# Varying a minibinder against a death-on-curing family toxin

The target was a death-on-curing family toxin from a type II toxin-antitoxin system of Carnobacteriaceae, and the starting design was a 63-residue minibinder.

Target: MIVYLTEKEIILINAFVIAKINPKEQIGVKVPTALSMCVEQPKQFVFGQELYPKLEDKAAILFELLVNKHCFFNGNKRTAAVSLDIFLKKNERTLACSNKELVGFTIDLAEKRGNDKISHNEIVEWIKNHSSKLK

Starting binder: MEELLRRYGLSEEDIKFARKVYDELVEEFGEAEGKRRFLFIIEEVFGEKSKNANLSSEKVRLN

Modelled complex:
Amino acid sequence: MIVYLTEKEIILINAFVIAKINPKEQIGVKVPTALSMCVEQPKQFVFGQELYPKLEDKAAILFELLVNKHCFFNGNKRTAAVSLDIFLKKNERTLACSNKELVGFTIDLAEKRGNDKISHNEIVEWIKNHSSKLK
Amino acid sequence: MEELLRRYGLSEEDIKFARKVYDELVEEFGEAEGKRRFLFIIEEVFGEKSKNANLSSEKVRLN
């Protein structure tokens, strides 16, 4: 069964990444309803079927929403990247990419617009190609 | 726990916040699982061998 991150855990991740990297920045949730959405979306059903059935589908939508919904005052992209890694590790997978690759993809996801926007399926494929079994 | 967070350089304000989250995790999952979930996040963010510890070198590109 899939082990999900809770709002509380993602809030903690945000506080810790900011404390580690830029302790003067404000921590905390800016938009609580957006955070609730990020946490609940991977669990959604439509017509009795999971909207995001595979681990990578769930990881992708969690990651995408955390990058783009700006739930926190600061550290949204880093919180998203760390949350993705932790979510995968809770489910017996790990990112198998360099930090430069992860940072680059996270920035691309946040900044590309219009015809260049990274689709959900592209995020799913990226995760599949840059993760491996944890053991 | 608070002593460990102080060693990682967290302020007393941040430690107070972390204690609140710890208590909430224990309330939701019970003491053993709540503690395990809390400590896992500490290790993954602050641990020497974690991927996420090395993300700090990319700080200026990630907000």
């Amino acid at each position: 069964m899939i082990v999900y991150l809770t709002e509380k855990e993602i809030i903690l991740i945000n506080a810790f990444v900011i404390a580690k990297i830029n302790p003067k920045e404000q921590i905390g949730v800016k938009v609580p309803t957006a955070l609730s959405m990020c946490v609940e979306q991977p669990k959604q059903f439509v017509f009795g079927q999971e909207l995001y059935p595979k681990l990578e589908d769930k990881a992708a939508i969690l990651f995408e929403l955390l990058v783009n919904k700006h739930c926190f005052f600061n550290g949204n992209k880093r919180t998203a990247a760390v949350s993705l890694d932790i979510f995968l590790k809770k489910n017996e997978r790990t990112l198998a990419c360099s930090n430069k690759e992860l940072v680059g993809f996270t920035i691309d996801l946040a900044e590309k617009r219009g015809n260049d926007k990274i689709s959900h399926n592209e995020i799913v494929e990226w995760i599949k190609n840059h993760s491996s079994k944890l053991k | 726990m608070e002593e460990l967070l102080r060693r990682y350089g967290l302020s007393e304000e941040d430690i107070k916040f972390a204690r609140k989250v710890y208590d909430e995790l224990v309330e939701e999952f019970g003491e053993a699982e709540g503690k395990r979930r809390f400590l896992f996040i500490i290790e993954e963010v602050f641990g020497e061998k974690s991927k996420n510890a090395n993300l700090s070198s990319e700080k200026v590109r990630l907000n």

The site had two parts. The binder's second and third helices lay against a target helix bearing nonpolar Leu12 and Phe16, with charged Lys8 and Glu9 toward one end. The binder's C-terminal loop ran across a neighboring surface that included target Arg78, Val82, Asn99 and Val103.

Every structure and every effect on binding described here came from computation rather than experiment. Each variant was made from, and compared with, the best design up to that point, called the template.

## Tryptophan in place of Glu44

Glu44, in the binder's third helix, rested against target Ile86 and formed a salt bridge with Lys89, while lying near the like charge of Asp85. Tryptophan here was predicted to destabilize the complex greatly, and the starting design remained the template.

The indole touched all three target residues and hydrogen-bonded to Asp85, but the salt bridge was gone, as were hydrogen bonds from binder Lys51 and Asn52. Those losses probably outweighed any relief from charge repulsion.

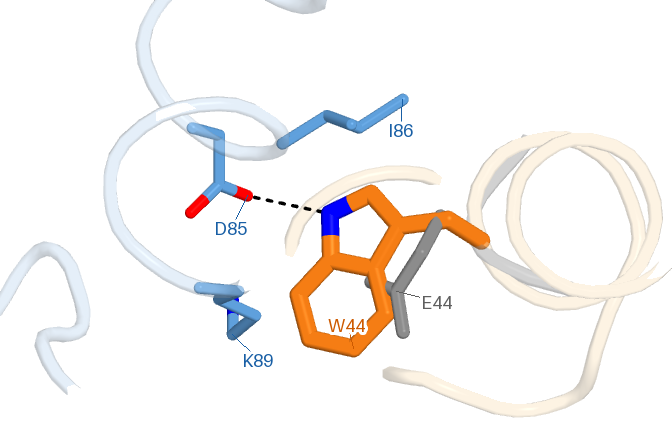
Tryptophan in place of Glu44 beside target Asp85, Ile86 and Lys89, with the old side chain gray, the new one orange and target residues blue. Here and below, any dashes link polar atoms that lie close in one sampled model; the text follows the consensus of the predictions, so the two can differ.

## Glycine in place of Arg37

On the same binder helix, Arg37 made a salt bridge with target Glu9 and sat close to the positive Lys90. With glycine in its place, predicted affinity fell sharply, and the mutation was dropped.

The variant could not be placed reliably on the target, so its contacts were unknown. Glycine cannot form the salt bridge and tends to loosen helices, and either could have mattered.

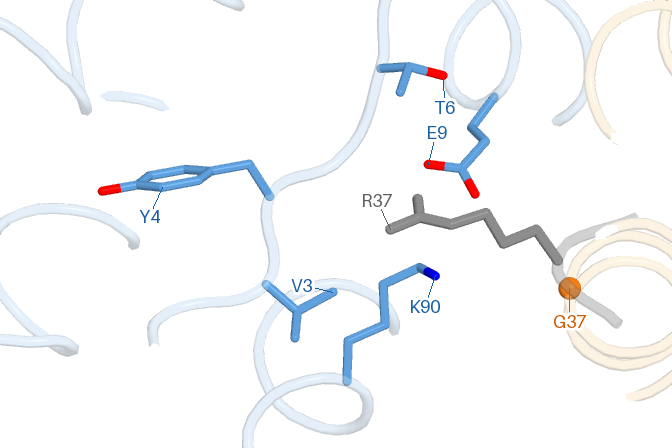
Glycine in place of Arg37, with target Val3, Tyr4, Thr6, Glu9 and Lys90.

## Histidine in place of Phe17

Phe17, in the binder's second helix, covered target Ile11, Ala15 and Ile27. Histidine was predicted to be harmless but offered no advantage, so phenylalanine stayed.

Of those three partners, the smaller, more polar ring kept only Ile27, suggesting that the other two contacts contributed little.

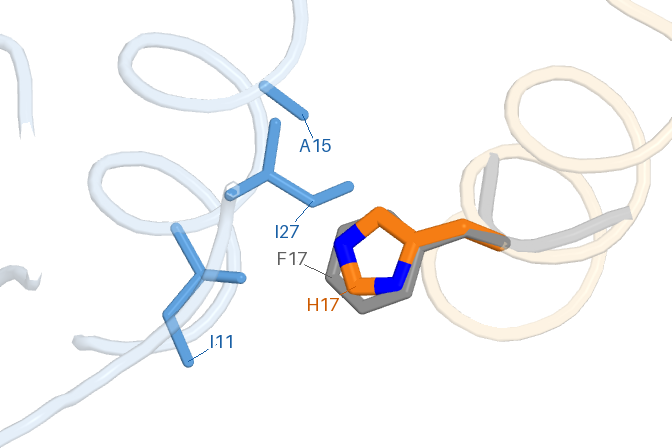
Histidine in place of Phe17, with target Ile11, Ala15 and Ile27.

## Histidine in place of Asp14

One helical turn earlier, binder Asp14 only grazed target Ala19 and Ile27. The histidine variant was predicted to bind more tightly and became the template.

His14 settled against target Ala19, Pro23 and Ile27. A largely neutral ring probably suited this nonpolar patch better than a short carboxylate, which is costly to remove from water.

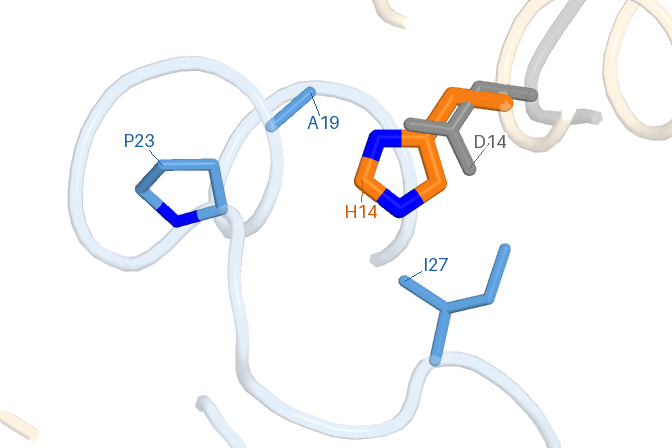
Histidine in place of Asp14, with target Ala19, Pro23 and Ile27.

## Tryptophan in place of His14

This mutation put a larger ring where binder His14 met target Ala19, Pro23 and Ile27. Predicted affinity was lower, and histidine was retained.

Tryptophan reached target Ala15 and Ile18 but left Pro23, and binder Phe17 lost touch with target Ile27. The patch seemed to suit a modest ring, with extra bulk disturbing the neighboring packing.

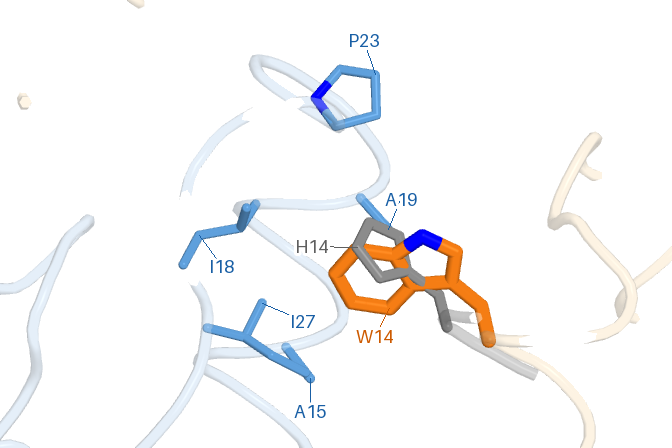
Tryptophan in place of His14, with target Ala15, Ile18, Ala19, Pro23 and Ile27.

## Glutamate in place of Leu25, tyrosine in place of Lys59

In the template, Leu25 of the second helix lightly brushed target Thr6, Lys8 and Glu9, while Lys59 of the C-terminal loop leaned on target Ile21. Together, glutamate and tyrosine were predicted to be harmful, and neither was kept.

Tyr59 spread across target Ile21, Arg78, Ala81, Asn99 and Val103. Glu25 hydrogen-bonded to target Thr6 but brought its negative charge close to Glu9. That repulsion may have outweighed the added packing, although neither mutation was tested alone.

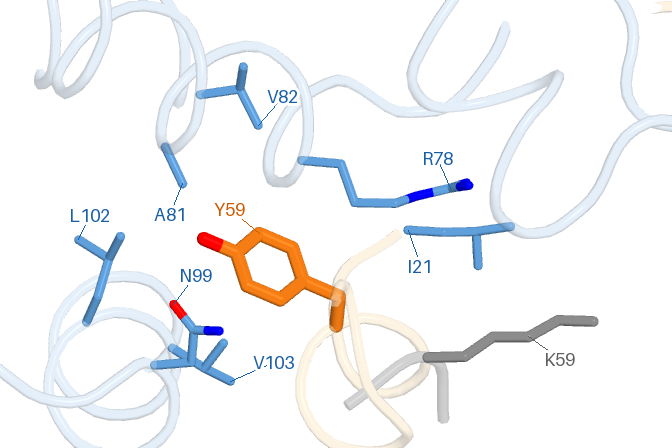
Tyrosine in place of Lys59, with target residues including Ile21, Arg78, Ala81, Asn99 and Val103.

## Arginine in place of Lys51, phenylalanine in place of Asn52

In the binder's loop, Lys51 lay against target Leu95, Cys97 and Leu102 and hydrogen-bonded to Asn99 and the Cys97 backbone. Its neighbor Asn52 touched target Val82 and hydrogen-bonded to Asp85. With arginine and phenylalanine installed, predicted affinity rose, and both joined His14 in the template.

Arg51 preserved the hydrogen bonds to target Cys97 and Asn99 and added a salt bridge with Asp85, though that bridge did not persist in later models. Phe52 covered target Val82, Asp85 and Leu102. The pair plausibly buried more nonpolar surface while keeping a polar anchor.

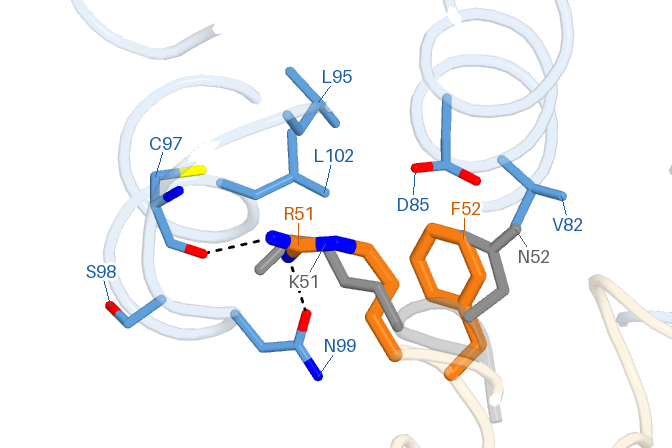
Arginine in place of Lys51 and phenylalanine in place of Asn52, with target residues including Val82, Asp85, Cys97, Asn99 and Leu102.

## Alanine in place of Ile42, tyrosine in place of Asn63

Ile42, in the binder's third helix, contacted target Phe16, whereas the terminal Asn63 merely skimmed the target from Asn74 to Lys77. Alanine and tyrosine together were predicted to stabilize the complex, and both were carried forward.

Ala42 still reached target Phe16, and Tyr63 lay against target Arg78. Alanine favors helices, and aromatic rings pair well with arginine, so either mutation could have supplied the gain.

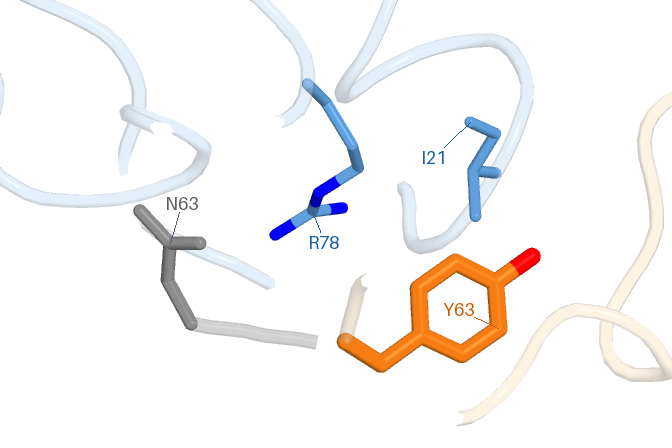
Tyrosine in place of Asn63 near target Ile21 and Arg78, with the old binder laid onto the new pose.

## Methionine in place of Val21

From the binder's second helix, Val21 met target Lys8 and Leu12. Methionine left predicted affinity essentially unchanged, and the template kept valine.

The longer side chain also reached target Ile11, while binder Leu25 lost contact with target Lys8. The position appeared to have room for extra length without rewarding it.

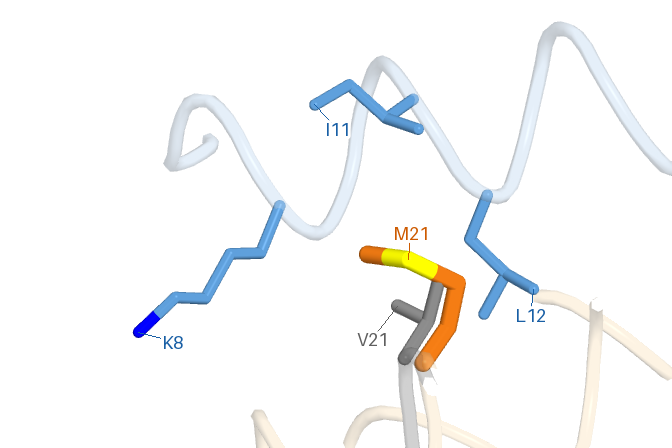
Methionine in place of Val21, with target Lys8, Ile11 and Leu12.

## Isoleucine in place of Phe38

Phe38, in the binder's third helix, spanned target Leu12 and Phe16. The isoleucine variant was predicted to bind far more weakly and was set aside.

Ile38 held on to target Leu12, but neither it nor binder Ala42 reached Phe16. Being hydrophobic was apparently insufficient here: covering both target residues probably took the reach and flat shape of the ring.

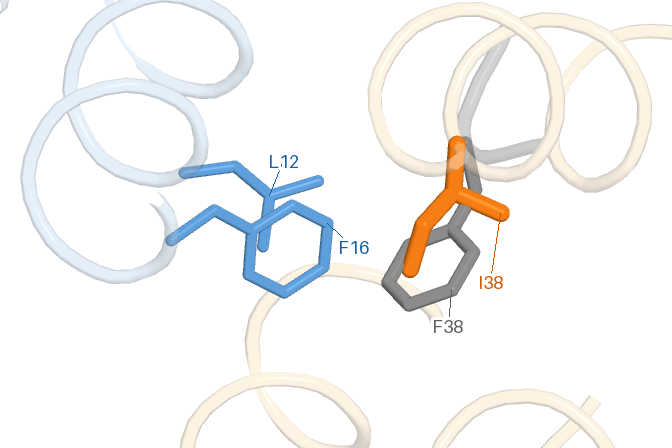
Isoleucine in place of Phe38, with target Leu12 and Phe16.

## Lysine in place of Glu28, glutamate in place of Ala42

Glu28, in the binder's second helix, formed a salt bridge with target Lys8, and binder Ala42 sat against target Phe16. Predicted affinity fell with lysine and glutamate at these positions, leaving the template as it was.

Lys28 lost the bridge and made only glancing contact with target Thr6. Glu42 still touched Phe16, placing a charge beside the target's nonpolar ring. Both were plausible costs, but their shares could not be separated.

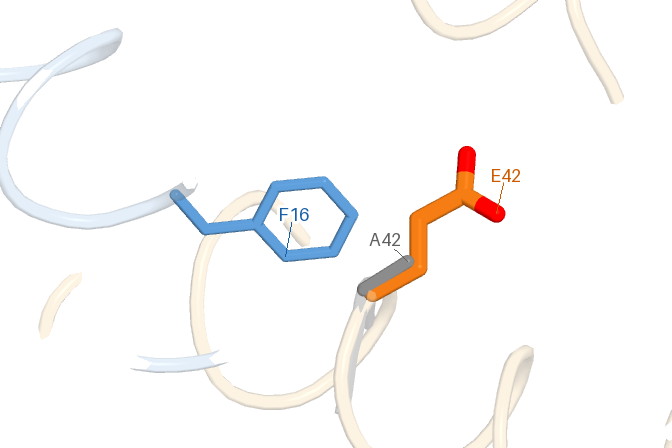
Glutamate in place of Ala42, with target Phe16.

## Histidine in place of Ile41, aspartate in place of Leu62

Ile41, in the binder's third helix, nestled among target Glu9, Leu12, Ile13, Phe16 and Ile86. Near the binder's end, Leu62 contacted target Lys77, Arg78, Val103 and Thr106. The two polar replacements were predicted to destabilize the complex and were not adopted.

His41 kept the same neighbors and added a hydrogen bond to target Glu9, while Asp62 retained only a faint touch on target Lys77. The lost loop packing, the burial of a polar ring, or both could account for the decline.

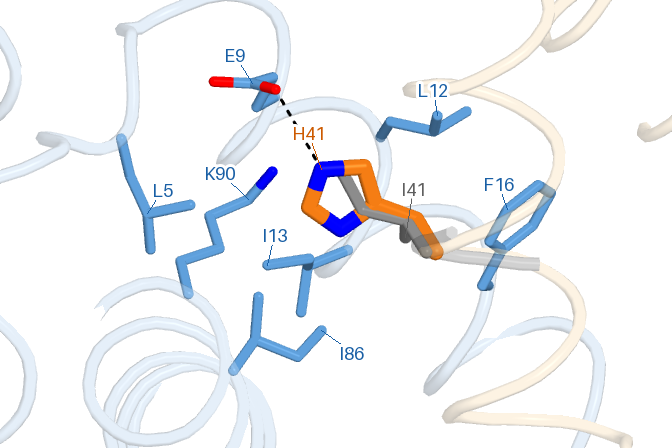
Histidine in place of Ile41, with target residues including Glu9, Leu12, Ile13, Phe16 and Ile86.

## Lysine in place of Leu10, leucine in place of Arg51

Leu10, in the loop between the binder's first two helices, rested on target Phe16 and Ala19. Binder Arg51 hydrogen-bonded to target Asn99 and the Cys97 backbone. With lysine and leucine substituted, predicted affinity was much lower, and the template stood.

Lys10 found no lasting partner on the target. Leu51 touched target Leu95, Ser98 and Asn99 and kept its backbone hydrogen bond, but its side chain could make none. Uncovering part of target Phe16 and losing those polar links may both have contributed.

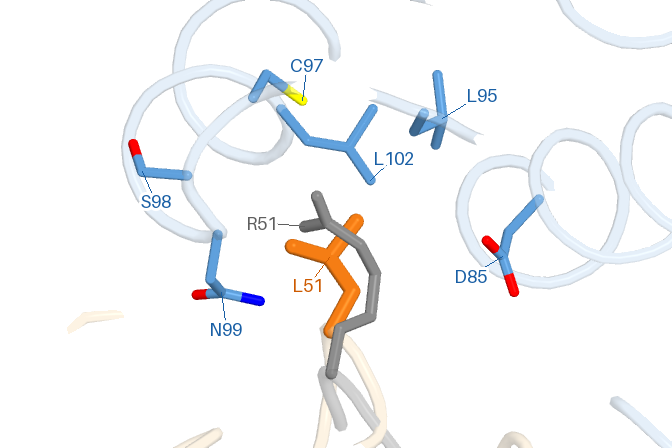
Leucine in place of Arg51, with target residues including Leu95, Cys97, Ser98 and Asn99.

## Isoleucine in place of Phe40, leucine in place of Tyr63

Phe40, in the binder's third helix, lay across target Ile86, Lys89 and Lys90, and binder Tyr63 met target Arg78. Exchanging these rings for isoleucine and leucine made little difference to predicted affinity, so the template kept both aromatics.

Ile40 scarcely reached the target, and Leu63 traded the Arg78 contact for a hydrogen bond from its backbone to target Lys77. Neither ring seemed essential, although opposing effects could have cancelled.

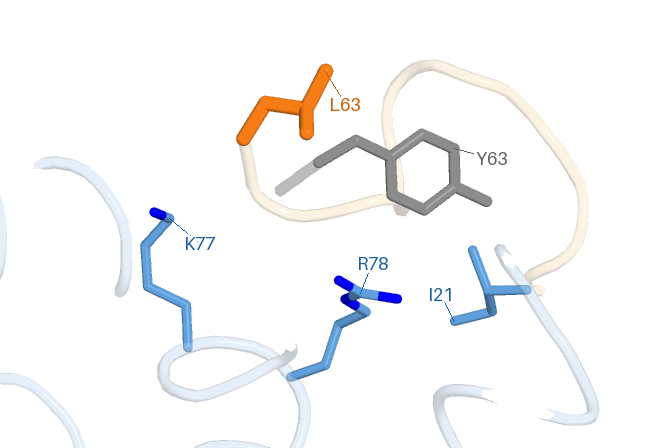
Leucine in place of Tyr63, with target Ile21, Lys77 and Arg78.

## Phenylalanine in place of Leu62, asparagine in place of Tyr63

At the binder's tip, Leu62 touched target Lys77, Arg78, Val103 and Thr106, with Tyr63 also on Arg78. Introducing phenylalanine and restoring the original asparagine was predicted to be harmless, with no clear benefit, and the template did not change.

Phe62 additionally reached target Ala81 and Ile107, Asn63 hydrogen-bonded to target Glu25 and the backbone from Gly75 to Lys77, and binder Arg61 gained a salt bridge with target Glu111. These richer contacts did not explain the flat outcome.

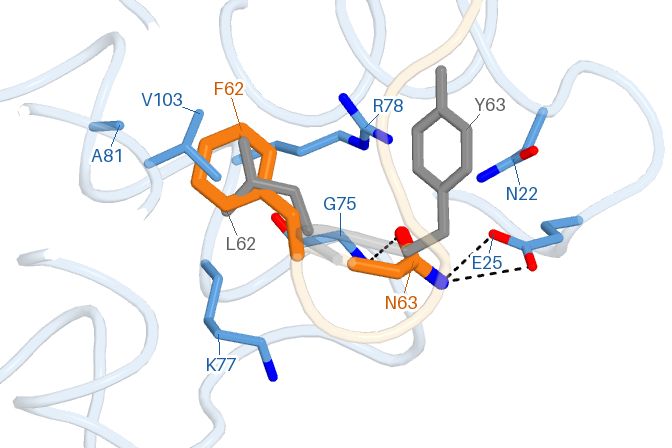
Phenylalanine in place of Leu62 and asparagine in place of Tyr63, with target residues including Glu25, Gly75, Lys77, Arg78, Ala81 and Val103.

## Glycine in place of Ala42, histidine in place of Phe52

Binder Ala42 touched target Phe16, while binder Phe52 covered target Val82, Asp85 and Leu102. The variant carrying glycine and histidine was predicted to bind more weakly and was discarded.

Gly42 had almost no contact with target Phe16, and His52 gained a hydrogen bond to target Asp85 but gave up Leu102. Reduced nonpolar packing at either position was a likely cause, perhaps compounded by glycine's flexibility.

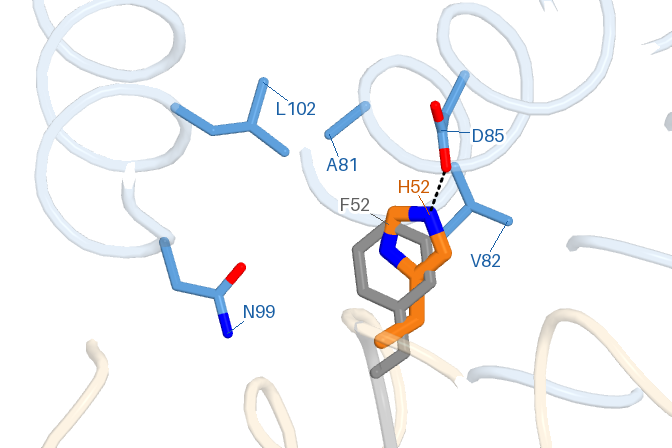
Histidine in place of Phe52, with target Ala81, Val82, Asp85, Asn99 and Leu102.

## The final template

The best design of the series: MEELLRRYGLSEEHIKFARKVYDELVEEFGEAEGKRRFLFIAEEVFGEKSRFANLSSEKVRLY

It carried histidine in place of Asp14, alanine in place of Ile42, arginine in place of Lys51, phenylalanine in place of Asn52 and tyrosine in place of Asn63. Its predicted affinity was far higher than that of the starting design, and its interface was modelled with confidence.

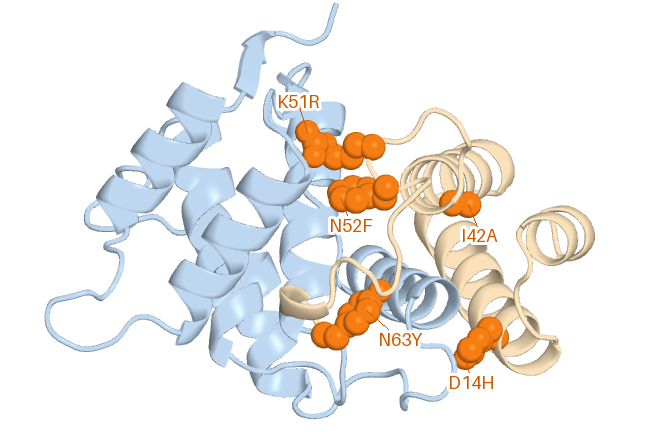
The whole final complex, with the target pale blue, the binder pale orange and the side chains that differ from the start as orange spheres.

## What this target wants from a binder

The predictions favored nonpolar cover over target Leu12 and Phe16. The clearest case was binder Phe38, where isoleucine could not stand in for the aromatic ring. Paired mutations also pointed to Leu10, Ile41 and Ala42. Nearby, binder position 14 did best with a modest ring, histidine surpassing both aspartate and tryptophan.

Around that core, the predictions favored complementary charges: binder Arg37 facing target Glu9, binder Glu44 facing target Lys89 and, less certainly, binder Glu28 facing target Lys8. In the binder's C-terminal loop, where all the evidence came from pairs, they favored a long hydrogen-bond donor at 51, a nonpolar ring at 52 and a sizeable hydrophobic side chain at 62. Binder positions 17 and 21 tolerated the replacements tried, as 40 and 63 appeared to.

The changes to avoid, by these predictions, were breaking the salt bridges, putting glycine in the third helix, and placing charged or polar side chains against target Phe16 or an acid beside target Glu9. Extra contacts alone did not reliably raise predicted affinity. The favored designs kept the core covered, the surrounding charges paired and each side chain sized to its patch.